Fitting a helical minibinder to a mixed hydrophobic and polar site

This site asks a binder to cover a patch of aromatic and aliphatic side chains while also accommodating nearby acids, a lysine and exposed backbone groups. The target is an antibiotic biosynthesis monooxygenase from Micrococcaceae, possibly one domain of it, and the binder has 73 residues. All structures and changes in binding here are computed predictions, not measurements.

Target: MILEHARFTIHPGQEQAFEDAYQRLRGTLLQAPGCRSAQLHRSAEHEGVYLLWVGWDTVAHHTDHFPETDQGKEVIATFAPFLAGADVNHFDAEPL

Starting binder: NENELVTIEDARESLALYLFFYFGFELSPELREQVRKIVERYSPNPDSITRKQYVAVRKEVRKSMLARRAANQ

Modelled complex:
């Protein structure tokens, strides 16, 4: 079990449209093979900064399979125009 | 669907978005030129690439990017 930690910076003025797009696509993301959970959070300090947490069975489900699935193609293509930046990392879901 | 043909333009766009989304590259002319060279190396056909070939390209690119991170960025 892996947690994807995705920090997104959204183009100024596109924040609501991004949030609406996420709400439309959350179900699609959750249907992706190996995806187990998805949560999007606004930054408390920085307008236009978001944290997306996604649970995956393995890193490869996110990094290798997802881009080739219909779900992944739709999510990536929809989100990319909103993003001024992305910082994506993976962590073991099991706590120490 | 591994024998499905993907246009070279679509393969380049997909790889550029992958590098942007997963590795934080800027979608710049410099990135797009690097992506063009990478895809060209793996595609004997100037107009298309198979899905299998494209997936192989993306996997090699990811492997190369992770190795660069390990060597300390």
């Amino acid at each position: 079990m892996i947690l994807e930690h995705a920090r997104f910076t959204i183009h100024p003025g596109q924040e609501q449209a991004f949030e609406d797009a996420y709400q439309r696509l959350r179900g699609t993301l959750l249907q992706a093979p190996g995806c187990r959970s998805a949560q999007l959070h606004r930054s408390a300090e920085h307008e236009g900064v978001y944290l997306l947490w996604v649970g995956w069975d393995t890193v490869a489900h996110h990094t290798d399979h997802f881009p080739e699935t219909d779900q992944g193609k739709e999510v990536i293509a929809t989100f990319a125009p909103f993003l001024a930046g992305a910082d994506v990392n993976h962590f073991d879901a099991e706590p120490l | 669907n591994e024998n499905e043909l993907v246009t070279i333009e679509d393969a380049r766009e997909s790889l550029a978005l992958y590098l942007f989304f997963y590795f934080g590259f800027e979608l710049s002319p410099e990135l797009r030129e690097q992506v063009r060279k990478i895809v060209e190396r793996y595609s004997p056909n100037p107009d298309s690439i198979t899905r299998k070939q494209y997936v192989a390209v993306r996997k090699e690119v990811r492997k190369s990017m992770l190795a660069r991170r390990a060597a300390n960025q």

The binder's first helix lays L17, F20 and F21 against target F8, I76, F79 and L83, while its Y18 and Y22 hydrogen-bond to the backbone of target T63 and H62. Its third helix meets target T63, D64 and E68, mostly through arginines. Every edit is to the binder, and each variant is compared with the template, meaning the best design up to then.

Following L17D/R62H, the binder is predicted to bind much more weakly. L17 rests against target I76 and R62 against target T63, but the variant has no reliable modelled pose. A carboxylate beside a hydrophobic surface is a plausible cause, though the two edits cannot be separated.

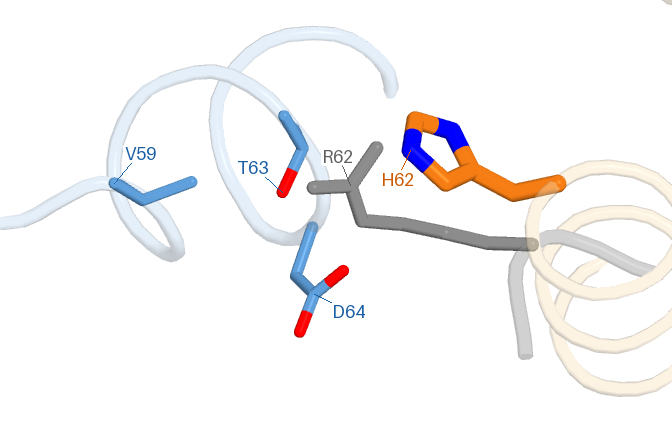
R62H near target V59, T63 and D64, with the old side chain gray, the new one orange and target residues blue. Each close-up shows one of several predicted models, with close polar atoms joined by dashes; the discussion ignores those that don't recur across predictions.

Binding-wise, the L17P variant is predicted to be impaired. Leucine's contact with target I76 gives way to a proline that only grazes I76 and A80. Proline has less reach and no backbone NH, so it probably disturbs the helix too, which fits binder Y18 losing its hydrogen bond and F21 losing target L83.

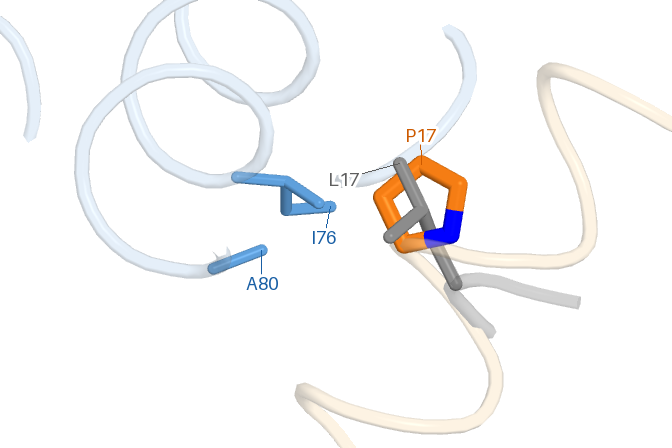
L17P beside target I76 and A80.

From what the model says, F25E likely enhances binding, and it enters the template. Neither side chain at this loop position holds a lasting contact with the target, so the interface does not explain the gain. Replacing a possibly exposed aromatic ring with a charge may suit the binder itself.

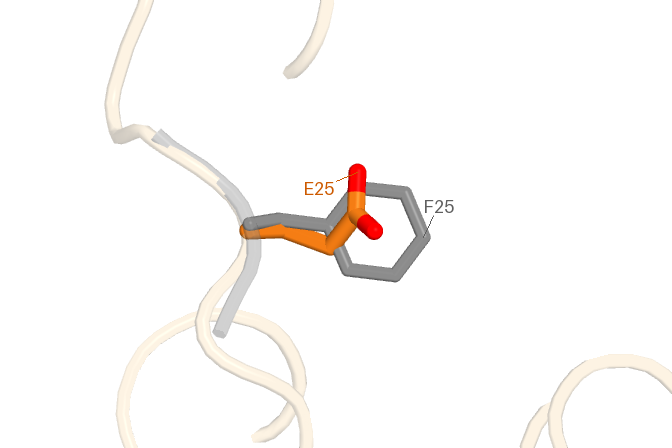
F25E, with no target residue near enough to draw.

According to the structural model, S14R/R36E increases binding, and both edits are kept. Position 36, on the second helix, engages nothing before or after. Position 14 goes from no contact to an arginine near the similarly charged target K73, hardly an obvious benefit. Binder K59 newly meets target D64, but neither edit can be credited alone.

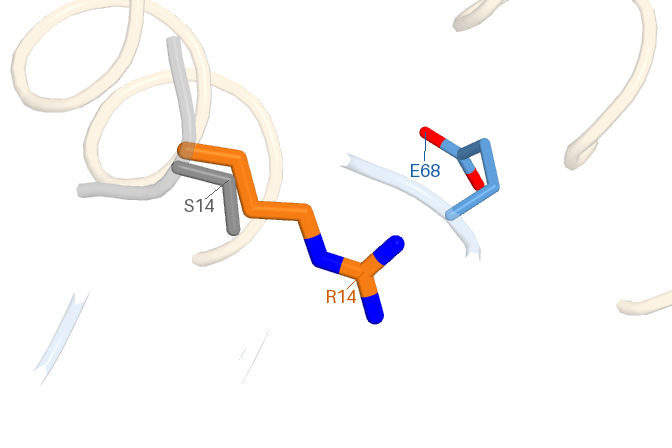
S14R near target E68.

Following L17F/R51H, predicted binding is much weaker. The phenylalanine lies against target A77 and A80 instead of I76, and H51 replaces a salt bridge to target E68 with a hydrogen bond. Binder F21 also loses target L83. The bulkier ring may shift the helix, the lost charge may hurt, or both.

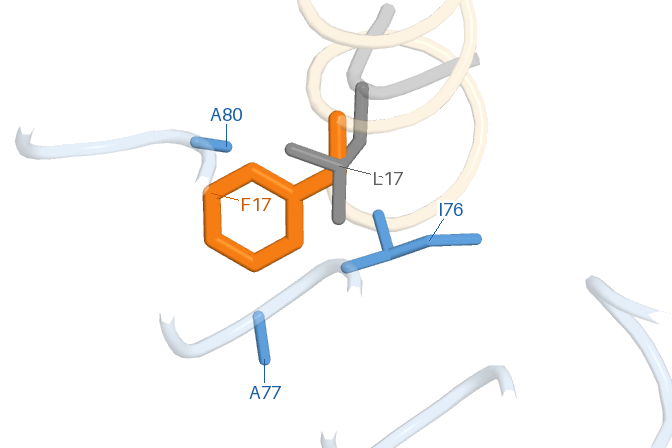
L17F beside target I76, A77 and A80.

The F21L/V55H variant is impaired in its modelled binding. F21 spans target F8, I76, F79 and L83, whereas leucine reaches only I76. H55 keeps valine's contact with target E68 and adds a hydrogen bond to it. Underfilling the hydrophobic patch seems the likelier cause, although the edits are only tested together.

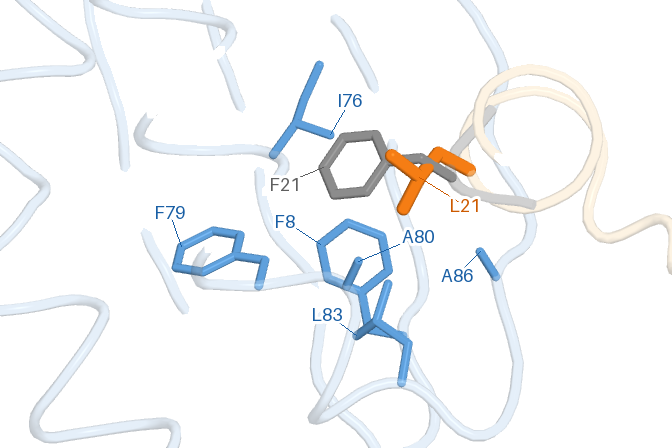
F21L among target F8, I76, F79, A80, L83 and A86.

From what the model says, F20V likely strengthens binding, so it joins the template. Phenylalanine contacts target L83, while valine nestles against both A80 and L83. The smaller side chain may let the helix settle better: binder L17 gains target A77 and R14 forms a salt bridge with target E68, though F21 gives up L83.

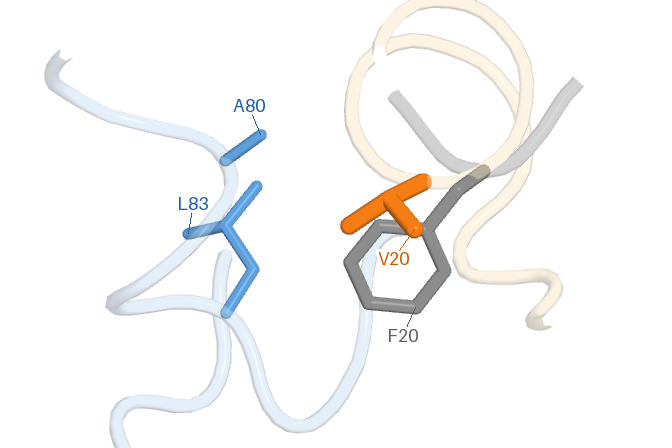
F20V beside target A80 and L83.

According to the structural model, Y22N greatly decreases binding. Tyrosine hydrogen-bonds to the backbone of target H62 and lies against H62, T63, P67 and I76. Asparagine merely brushes target H62 and V88. It is polar too, but apparently too short to supply either that hydrogen bond or the ring's broad packing.

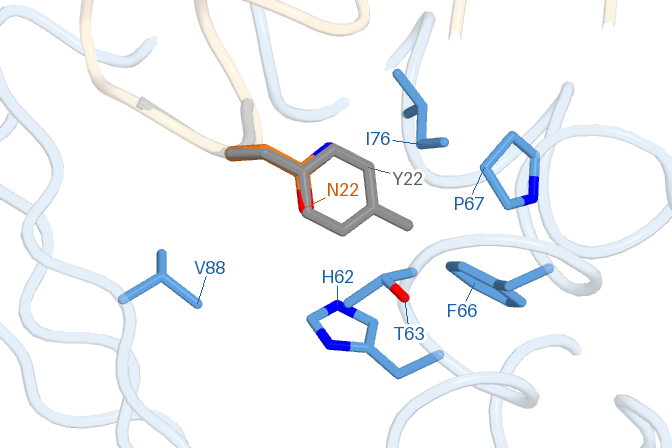
Y22N among target H62, T63, F66, P67, I76 and V88.

Following V35I, the binder is expected to bind about as strongly as before, and the template keeps valine. Neither residue engages the target from this spot on the second helix, so an extra methylene has little to offer.

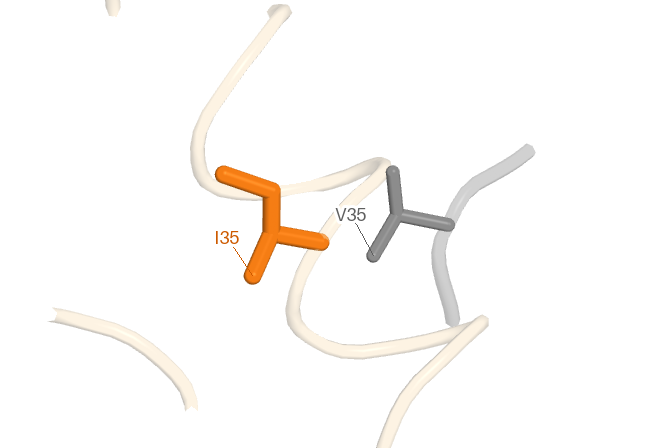
V35I, with no target residue close enough to show.

For the Y18W variant, predicted binding is essentially unchanged, and tyrosine stays. Tryptophan preserves the contact with target P67 but drops the hydrogen bond to the backbone of target T63. This suggests that an aromatic face against the proline matters more here than the hydroxyl.

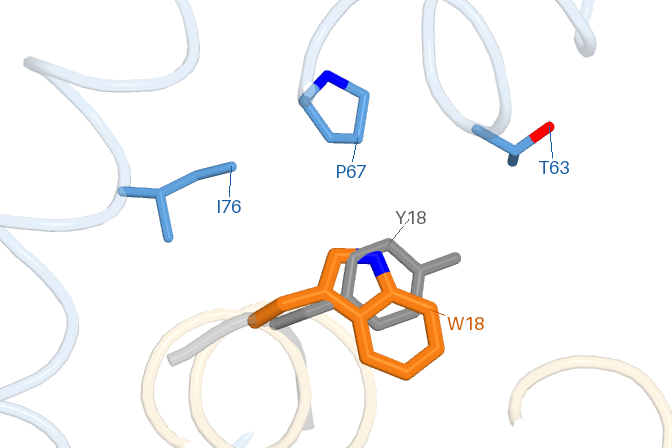
Y18W near target T63, P67 and I76.

From what the model says, L17P/L19A likely diminishes binding. Leucine 17 now rests on target A77, and proline only skims I76, A77 and A80, while position 19 has no lasting contact either way. Binder R14 loses its salt bridge and Y18 its hydrogen bond. Proline is unfavorable alone in the earlier variant, so it is the main suspect.

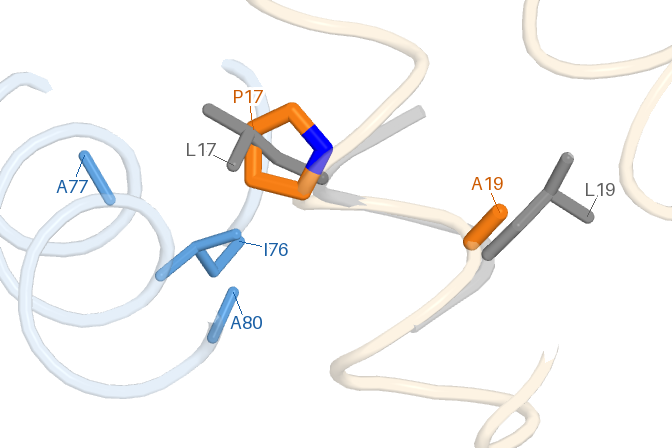
L17P/L19A, with target I76, A77 and A80.

According to the structural model, G24T decreases binding. This loop glycine sits lightly against target G85 and A86, and threonine retains only a faint contact with A86. So small a difference explains little. Glycine just past a helix often adopts backbone angles that a branched residue resists, which may be the problem.

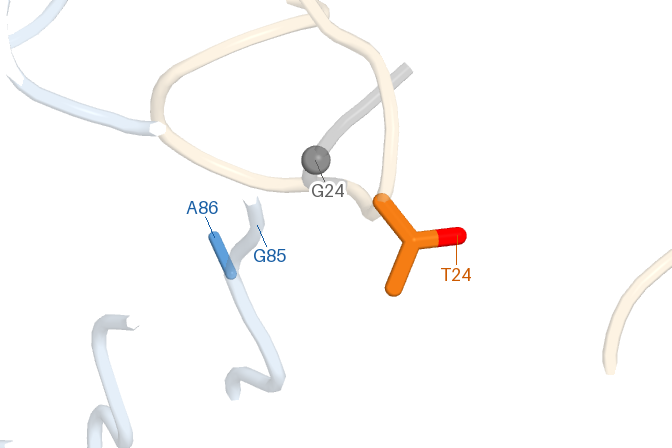
G24T beside target G85 and A86.

Following R69K, computed binding is about as strong as before, and arginine stays. Both residues hydrogen-bond to the backbone of target V88, and lysine adds a salt bridge to target D87 and a hydrogen bond to N89. The additions may be too exposed to water to count for much.

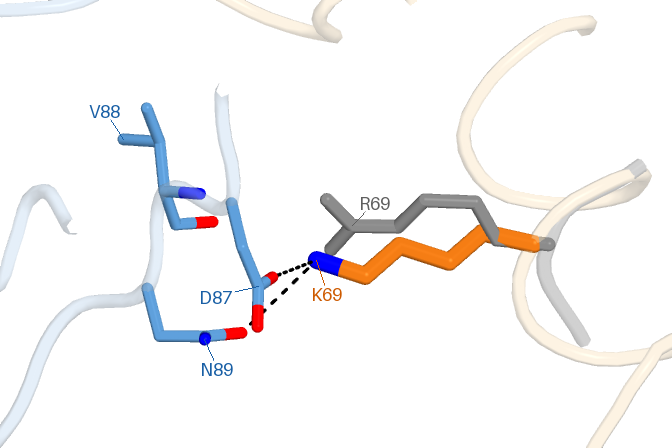
R69K beside target D87, V88 and N89.

Binding-wise, the R51I variant is predicted to be about the same, and the edit is not adopted. In this template R51 sits near target K73 and no longer pairs with target E68, which isoleucine only grazes. Binder R14 also loses its salt bridge, so relief from repulsion may offset lost attraction.

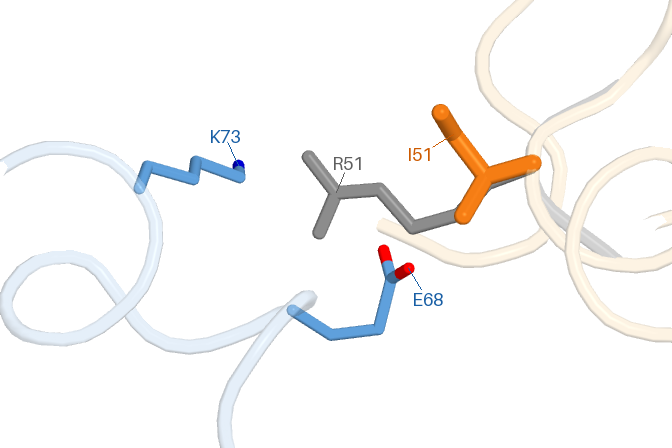
R51I near target E68 and K73.

From what the model says, F23D likely weakens binding. Both side chains make only glancing contact with target A86, but binder R62 loses target T63 and R69 loses its hydrogen bond to target V88. The ring may help position the binder's third helix, or a negative charge may be unwelcome at the end of the first.

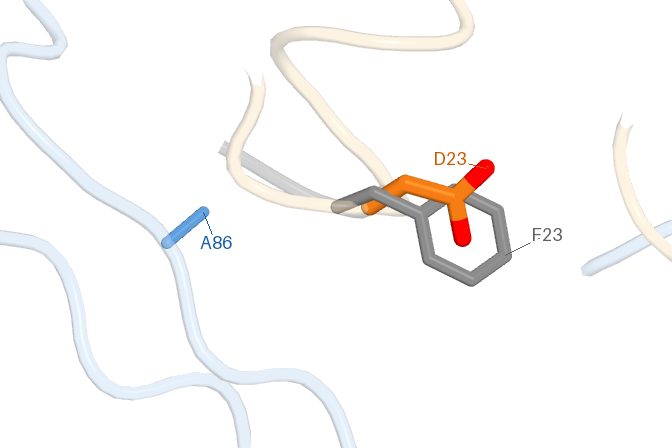
F23D beside target A86.

According to the structural model, R14G leaves binding roughly unaffected, and the template keeps arginine. Glycine gives up the salt bridge to target E68 but also removes a positive charge near target K73. The effects may cancel, which cautions against crediting R14 for the earlier paired gain.

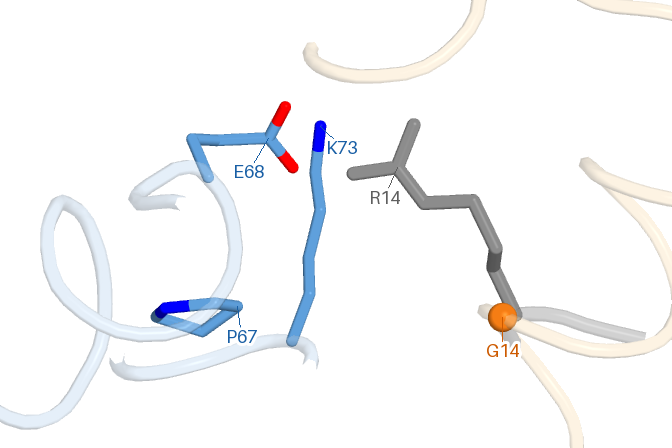
R14G near target P67, E68 and K73.

The best design overall carries S14R/F20V/F25E/R36E. It has a confidently modelled interface and is predicted to bind far better than the start.

Final binder: NENELVTIEDARERLALYLVFYFGEELSPELREQVEKIVERYSPNPDSITRKQYVAVRKEVRKSMLARRAANQ

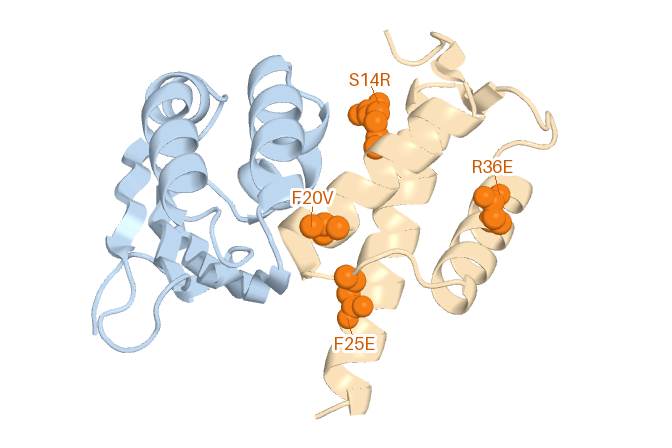
The final complex, with the target pale blue, the binder pale orange and side chains that differ from the start as orange spheres.

For this target, the predictions favor an interface carried by the binder's first helix. Position 22 wants a tyrosine that reaches the backbone of target H62 while covering T63, P67 and I76. Position 21 appears to want a large aromatic against target F8, V75, I76 and F79, with the evidence coming from a paired edit. Valine beats phenylalanine at 20, beside target A80 and L83, and either tyrosine or tryptophan suits 18. Leucine is the safest choice at 17, since every variant replacing it fares worse, though only proline is tested alone.

On the third helix, R58 pairs with target E68 in the model but is never varied, and positions 51 and 69 tolerate isoleucine and lysine. Extra polar contacts at the rim do not reliably help. The predictions favor keeping F23 and G24 and using glutamate at 25, and they argue against proline at 17 or a short polar side chain in place of Y22.